# Mutating a nanobody against an immunity protein 35 domain

The target was an immunity protein 35 domain-containing protein from Mycobacteriales, possibly a single domain of it. Its site combined helical residues with loops and offered both nonpolar side chains and exposed backbone.

Target sequence: MNEMDPNTARMRAVEAIDKLAEAERLGELMIVDSAIVETKEAWYFPYDAVAFVVHGDITAALAGNVPVRVPRDGSALTYEAPAQW

Starting nanobody: QVQLQESGGGLVQAGGSLRLSCAASGHTSSINAMGWFRQAPGKEREFVGAILFILDLTSYADSVKDRFTISRDNAKNTVYLEMNNLKPEDTAVYYCAASVDGPYPISSPRGYDYWGQGTQVTVSS

Predicted starting complex, target first:
Amino acid sequence: MNEMDPNTARMRAVEAIDKLAEAERLGELMIVDSAIVETKEAWYFPYDAVAFVVHGDITAALAGNVPVRVPRDGSALTYEAPAQW
Amino acid sequence: QVQLQESGGGLVQAGGSLRLSCAASGHTSSINAMGWFRQAPGKEREFVGAILFILDLTSYADSVKDRFTISRDNAKNTVYLEMNNLKPEDTAVYYCAASVDGPYPISSPRGYDYWGQGTQVTVSS
């Protein structure tokens, strides 16, 4: 199996956080692109509330929002922080 | 299990200061944020401020910004709320809360899994 394209990995992470936002009634979420971490095994996509990231409303910042981990080999994504985080 | 105990409440004159403490015990390594909320008689519980442990980010309600400061002492598993220039409208029961699960907005009481019993703060005019 070819390694996953980084744009595909990001799209999977976006789909995951959109589902999470709907399920937990969190409002609009987004990937924090400047904080993406990649390793040989996976991409790690941090996310937070648009109200915080875009509009600076620090009362909207999330607690417990570990990144979306998307494995390069195409296996199932998880919510997991990278080792150095 | 996490247990929270507030202390430091009392009666103070307007313009005065108080420092509240919230000591956490039990499985404290699982806490990722701690918040302060308050409730005046006949009103809904109101967000005062919080600290995110991972980001080391503090957040405050507009009504207390520049007057209140949240800090923590990791060695003692204790979070503090320093309240300055107190006003009669700050009169309330103040609650400490801890979040171990997420994701939730730090300003939302639903994101906090453990709550203290509260400490009364009364600000006389």

Numbering runs sequentially along each chain, without an antibody scheme. All structures and outcomes were computed, and none was tested experimentally. Each design mutated the nanobody and was compared with the parent, the best design up to that point.

## G102W

G102, in CDR3, only grazed target A63 and G64. Tryptophan here was predicted to impair binding severely. No reliable binding pose emerged, perhaps because the loop needed glycine's small size or backbone freedom.

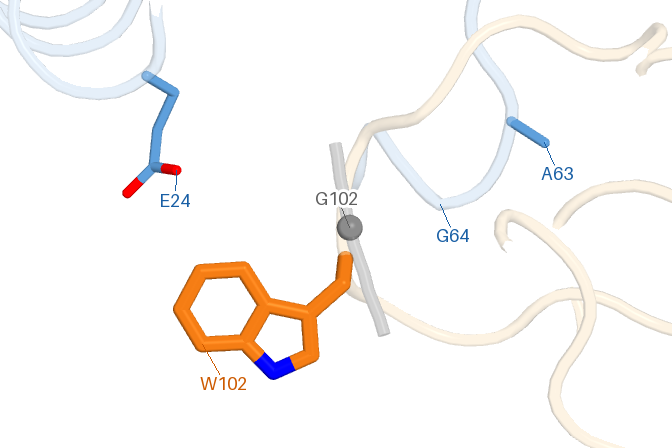
G102W near target E24, A63 and G64, with the old side chain gray, the new orange and target residues blue. Dashes in these pictures mark polar contacts in a single prediction; a bond that most other predictions lack is treated as absent in the text.

## T58P + I106V

T58, in CDR2, brushed target I58, while I106, in CDR3, lay against target A61 and A63 and shared a backbone hydrogen bond with A61. The design far outperformed the start in silico and became the parent.

V106 kept that bond and packed against target T59, while P58 remained peripheral. Binder L57 gained target I58, and binder N32 gained target A63. The smaller valine may have seated better, or proline may have stiffened CDR2, but their effects were not separated.

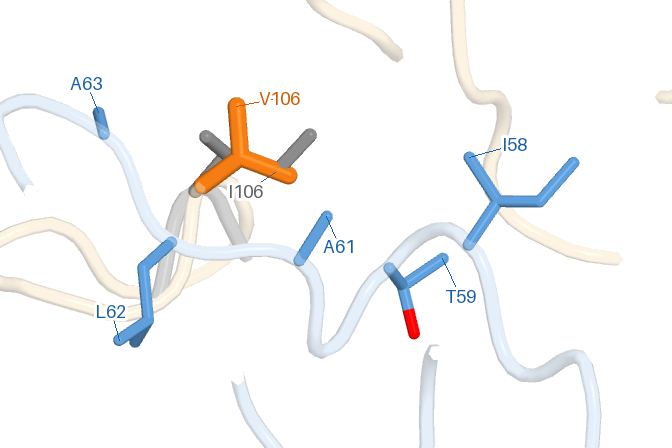
I106V beside target T59, A61 and A63.

## I54L + P103R

I54, in CDR2, touched target W85, and P103, in CDR3, nestled among target L20, L26, L62 and N65. The pair underperformed badly in silico. L54 retained W85, but R103 held only L20. A long, charged side chain probably suited this largely nonpolar patch poorly.

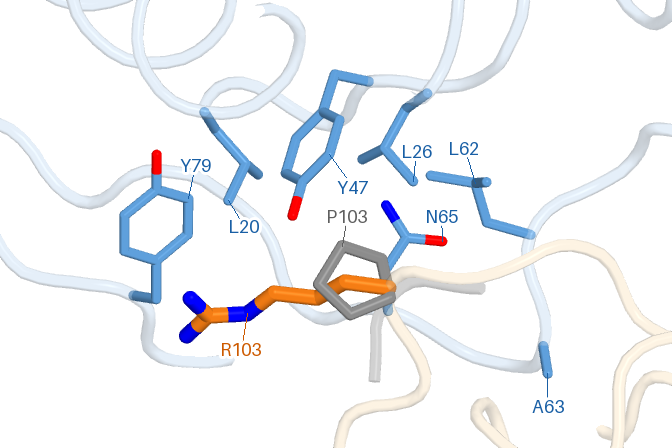
P103R among target L20, L26, L62 and N65.

## S99N

S99, in CDR3, scarcely reached target A63. Asparagine was predicted to improve binding, and this design became the parent. N99 packed against A63, suggesting that the longer side chain filled a gap, although some packing elsewhere disappeared.

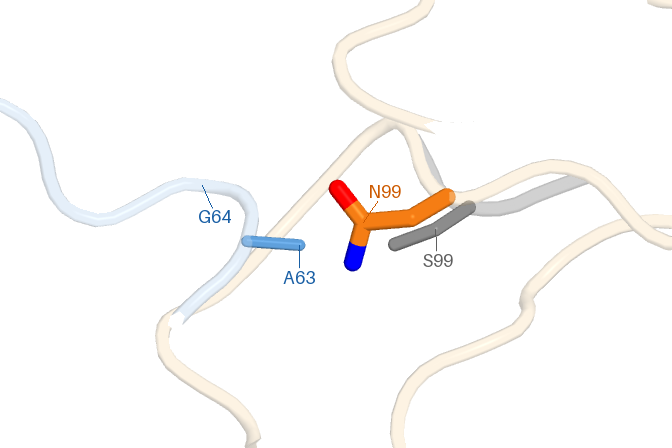
S99N beside target A63 and G64.

## L52I

L52, in CDR2, rested on target A63. Isoleucine left predicted binding essentially unchanged, so the parent stayed. I52 touched target A61 instead, and binder I54 regained target W85. Either nonpolar isomer apparently served.

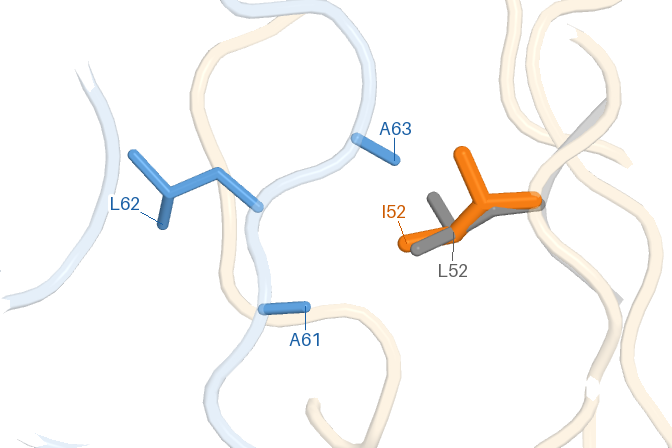
L52I beside target A61, L62 and A63.

## Y104F + V106L

In CDR3, Y104 and V106 formed backbone hydrogen bonds with target A63 and A61, respectively, and V106 also packed against target T59. This design underperformed in silico.

Both bonds survived. L106 added a backbone bond to T59 and shifted its packing to A61, while binder L55 lost target F52. The contacts did not clearly explain the decline.

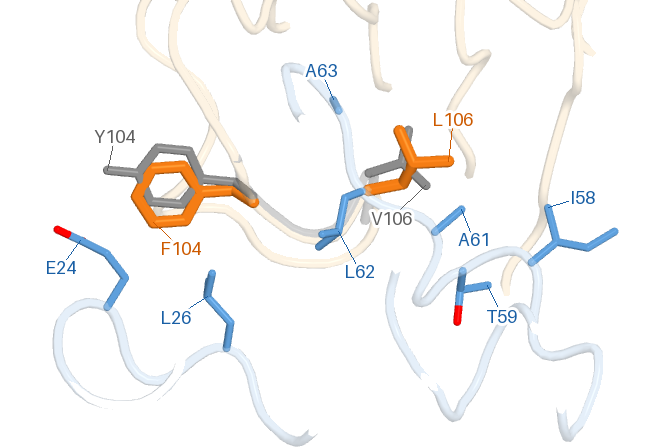
Y104F + V106L near target T59, A61 and A63.

## P103N

P103 contacted target L20, Y47, L62 and N65. Asparagine was predicted to impair binding greatly. N103 hydrogen-bonded to Y47 and touched target G64 and N65, but left both leucines. The new bond probably could not repay the loss of proline's nonpolar fit and backbone rigidity.

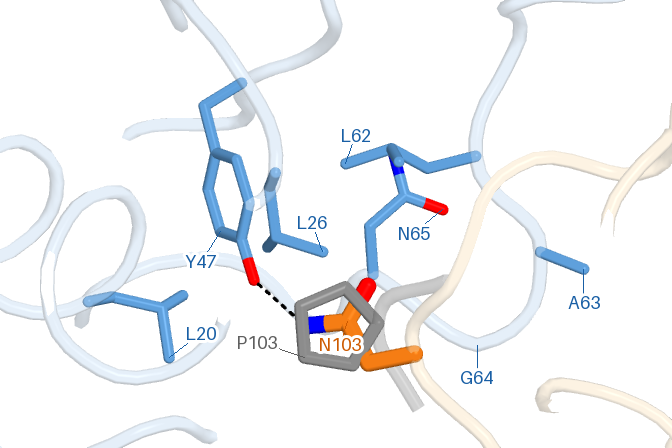
P103N among target L20, Y47, L62 and N65.

## I54R + N99F

I54 had no consistent target contact in this parent, and N99 lay against target A63. The combination outperformed the parent in silico and replaced it.

R54 packed against target W85, and F99 retained A63. Arginine can lie favorably across an aromatic ring, and phenylalanine offers alanine a nonpolar partner, so either could have supplied the gain.

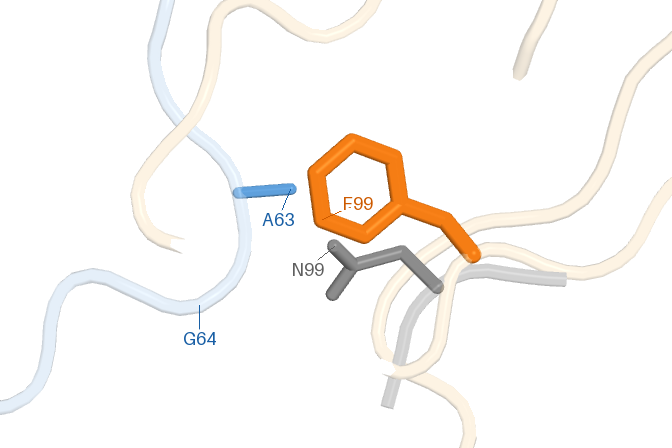
N99F beside target A63 and G64.

## P105I + R110F

In CDR3, P105 sat against target A60 and L62, while R110 formed a salt bridge with target E24 and hydrogen-bonded to its backbone. The mutations were predicted to impair binding.

I105 kept only A60, F110 made no lasting contact, and binder S107 lost its backbone-to-backbone bond with target T59. Both lost charge pairing and altered loop shape were plausible causes.

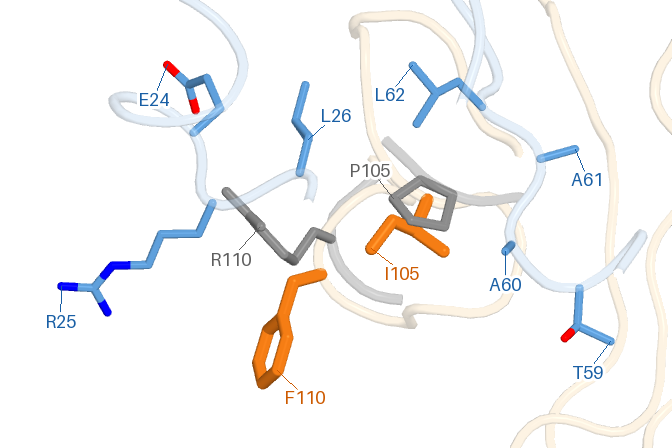
P105I + R110F near target E24, A60 and L62.

## G102S + P103Y

G102 skimmed target A63 and G64, and P103 packed against target L20 and N65. In silico, this design underperformed by a wide margin.

S102 stayed marginal, while Y103 kept proline's partners and added target E24 and L26. The extra contacts may have mattered less than the turn geometry that glycine and proline allowed.

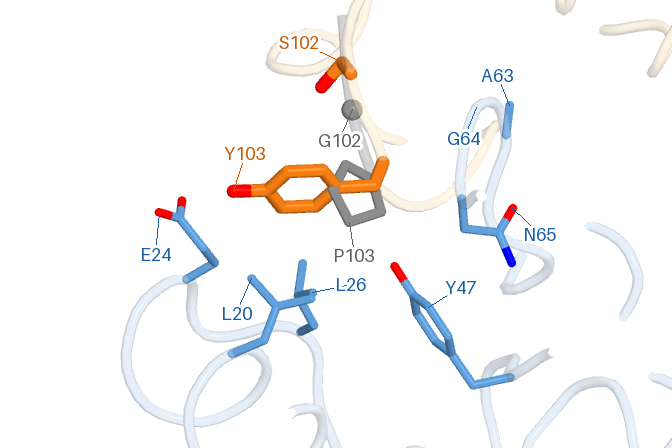
G102S + P103Y near target L20, E24, L26 and N65.

## P105V + S107Y

P105 contacted target A60 and L62. S107, also in CDR3, touched target T59 and hydrogen-bonded to its backbone. Together, the mutations were predicted to impair binding sharply.

V105 barely reached the target, Y107 kept the packing without the hydrogen bonds, and binder V106 lost its bond to target A61. The larger tyrosine or the missing proline may have pried this segment away.

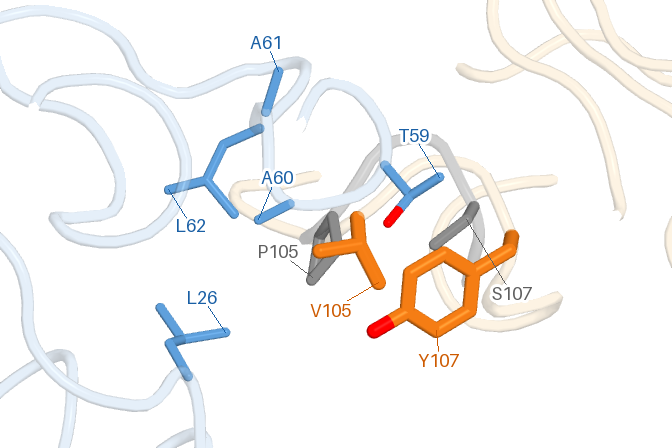
P105V + S107Y near target T59, A60, A61 and L62.

## A33V + P103F

A33, in CDR1, had no regular target partner, whereas P103 met target L20 and N65. The design underperformed severely in silico. It had no dependable pose to interpret, though the result fitted the earlier difficulty in replacing P103.

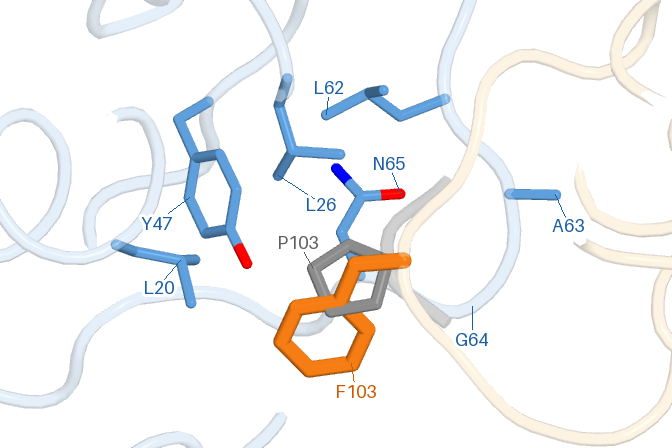
P103F near target L20, L26 and N65.

## P105S + R110W

P105 lay on target A60 and L62, and R110 paired with target E24. These substitutions were predicted to impair binding. S105 lost L62, W110 found no steady partner, and the backbone-to-backbone bond between binder S107 and target T59 disappeared again. Small polar and branched nonpolar replacements for P105 thus behaved alike, though both came with loss of the salt bridge.

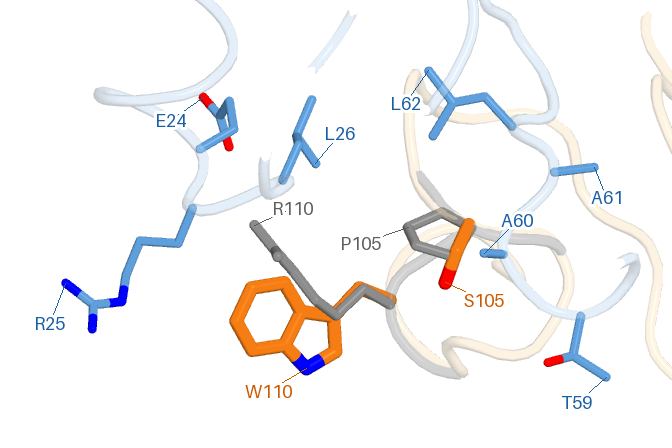
P105S + R110W near target E24, A60 and L62.

## F99N + Y104L

F99 packed against target A63, and Y104 bonded to that residue's backbone. The design underperformed in silico. Both interactions persisted, but binder P105 lost target A60 and binder R110 lost its salt bridge. One or both aromatic rings may have helped position CDR3.

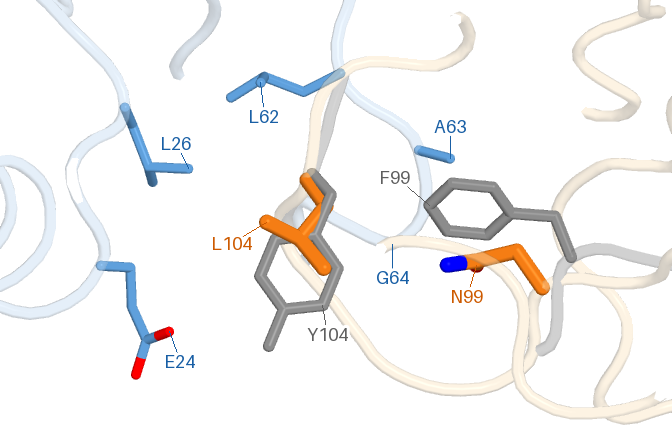
F99N + Y104L near target E24, A63 and G64.

## A33V + P105L

A33 made no steady contact, while P105 touched target A60 and L62. This pair was predicted to impair binding greatly.

V33 grazed target A63, and L105 kept both of proline's partners. However, binder S107 and R110 each lost a hydrogen bond to the target backbone. Leucine may have matched proline's packing without holding the loop's shape, although valine could also have contributed.

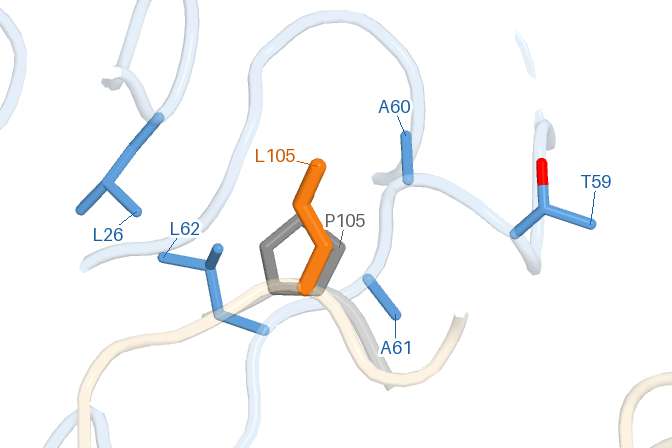
P105L beside target A60 and L62.

## F99Y + P105G

F99 rested on target A63, and P105 on target A60 and L62. The result underperformed heavily in silico.

Y99 added target G64, but G105 made only glancing contact. Binder G102 gained backbone bonds to target G64 and N65, while binder Y104 lost its bond to A63. Flexible glycine probably let the loop rearrange.

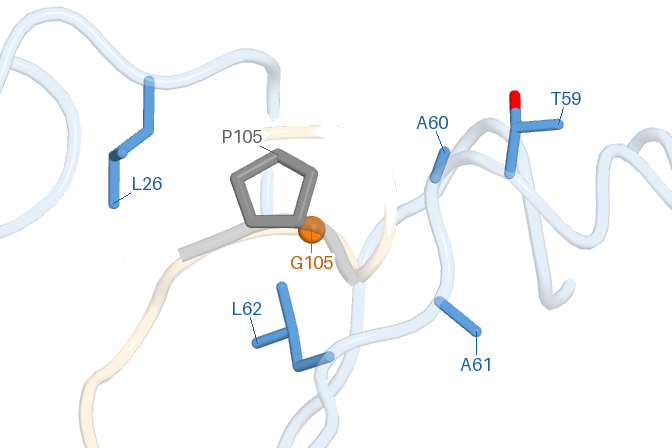
P105G near target A60 and L62.

## G102P + P103F

G102 lightly touched target A63 and G64, and P103 contacted target L20 and N65. The mutations were predicted to impair binding severely. P102 packed against G64, and F103 kept only L20. Moving proline one position earlier probably failed to reproduce the original turn.

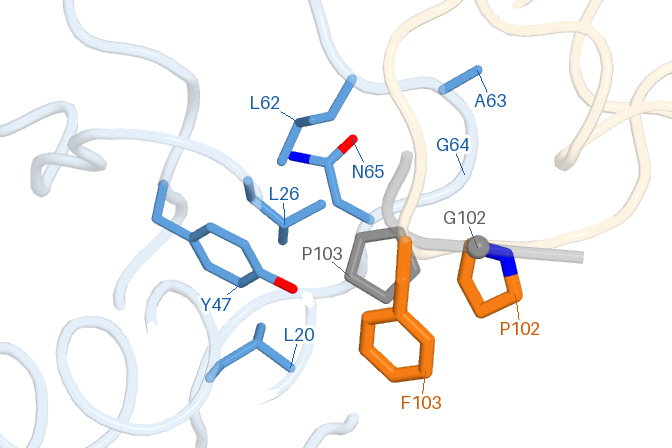
G102P + P103F near target L20, G64 and N65.

## What this target wants from a binder

The best design came from the I54R + N99F step and carried I54R, T58P, S99F and I106V relative to the start. It far outperformed the start in silico, with a confidently modelled interface.

Final nanobody: QVQLQESGGGLVQAGGSLRLSCAASGHTSSINAMGWFRQAPGKEREFVGAILFRLDLPSYADSVKDRFTISRDNAKNTVYLEMNNLKPEDTAVYYCAAFVDGPYPVSSPRGYDYWGQGTQVTVSS

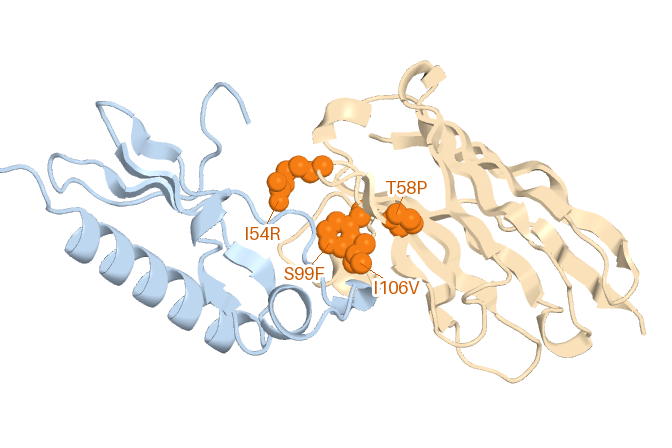
The final complex, with the target pale blue, the nanobody pale orange and side chains differing from the start as orange spheres.

The predictions favored a CDR3 in which Y104, V106 and S107 paired with the backbone of target A63, A61 and T59. They favored glycine at binder position 102, proline at 103 against target L20 and N65, and proline at 105 against target A60 and L62. Every design replacing one of these three underperformed, although only G102W and P103N were tested alone.

Around this core, the favored binder residues were a side chain larger than serine at 99 to cover target A63, tyrosine at 104, compact valine at 106, small serine at 107 and positively charged R110 opposite target E24. In CDR2, leucine or isoleucine served at 52, L55 and L57 covered target F52, and R54 met target W85. The preferences at 54, 104, 106, 107 and 110, like those for P58 and F99, rested on paired mutations.

The predictions argued against adding bulk to the glycine–proline turn, removing either CDR3 proline or giving up the salt bridge. Extra contacts did not make up for changes that appeared to disturb the loop's shape.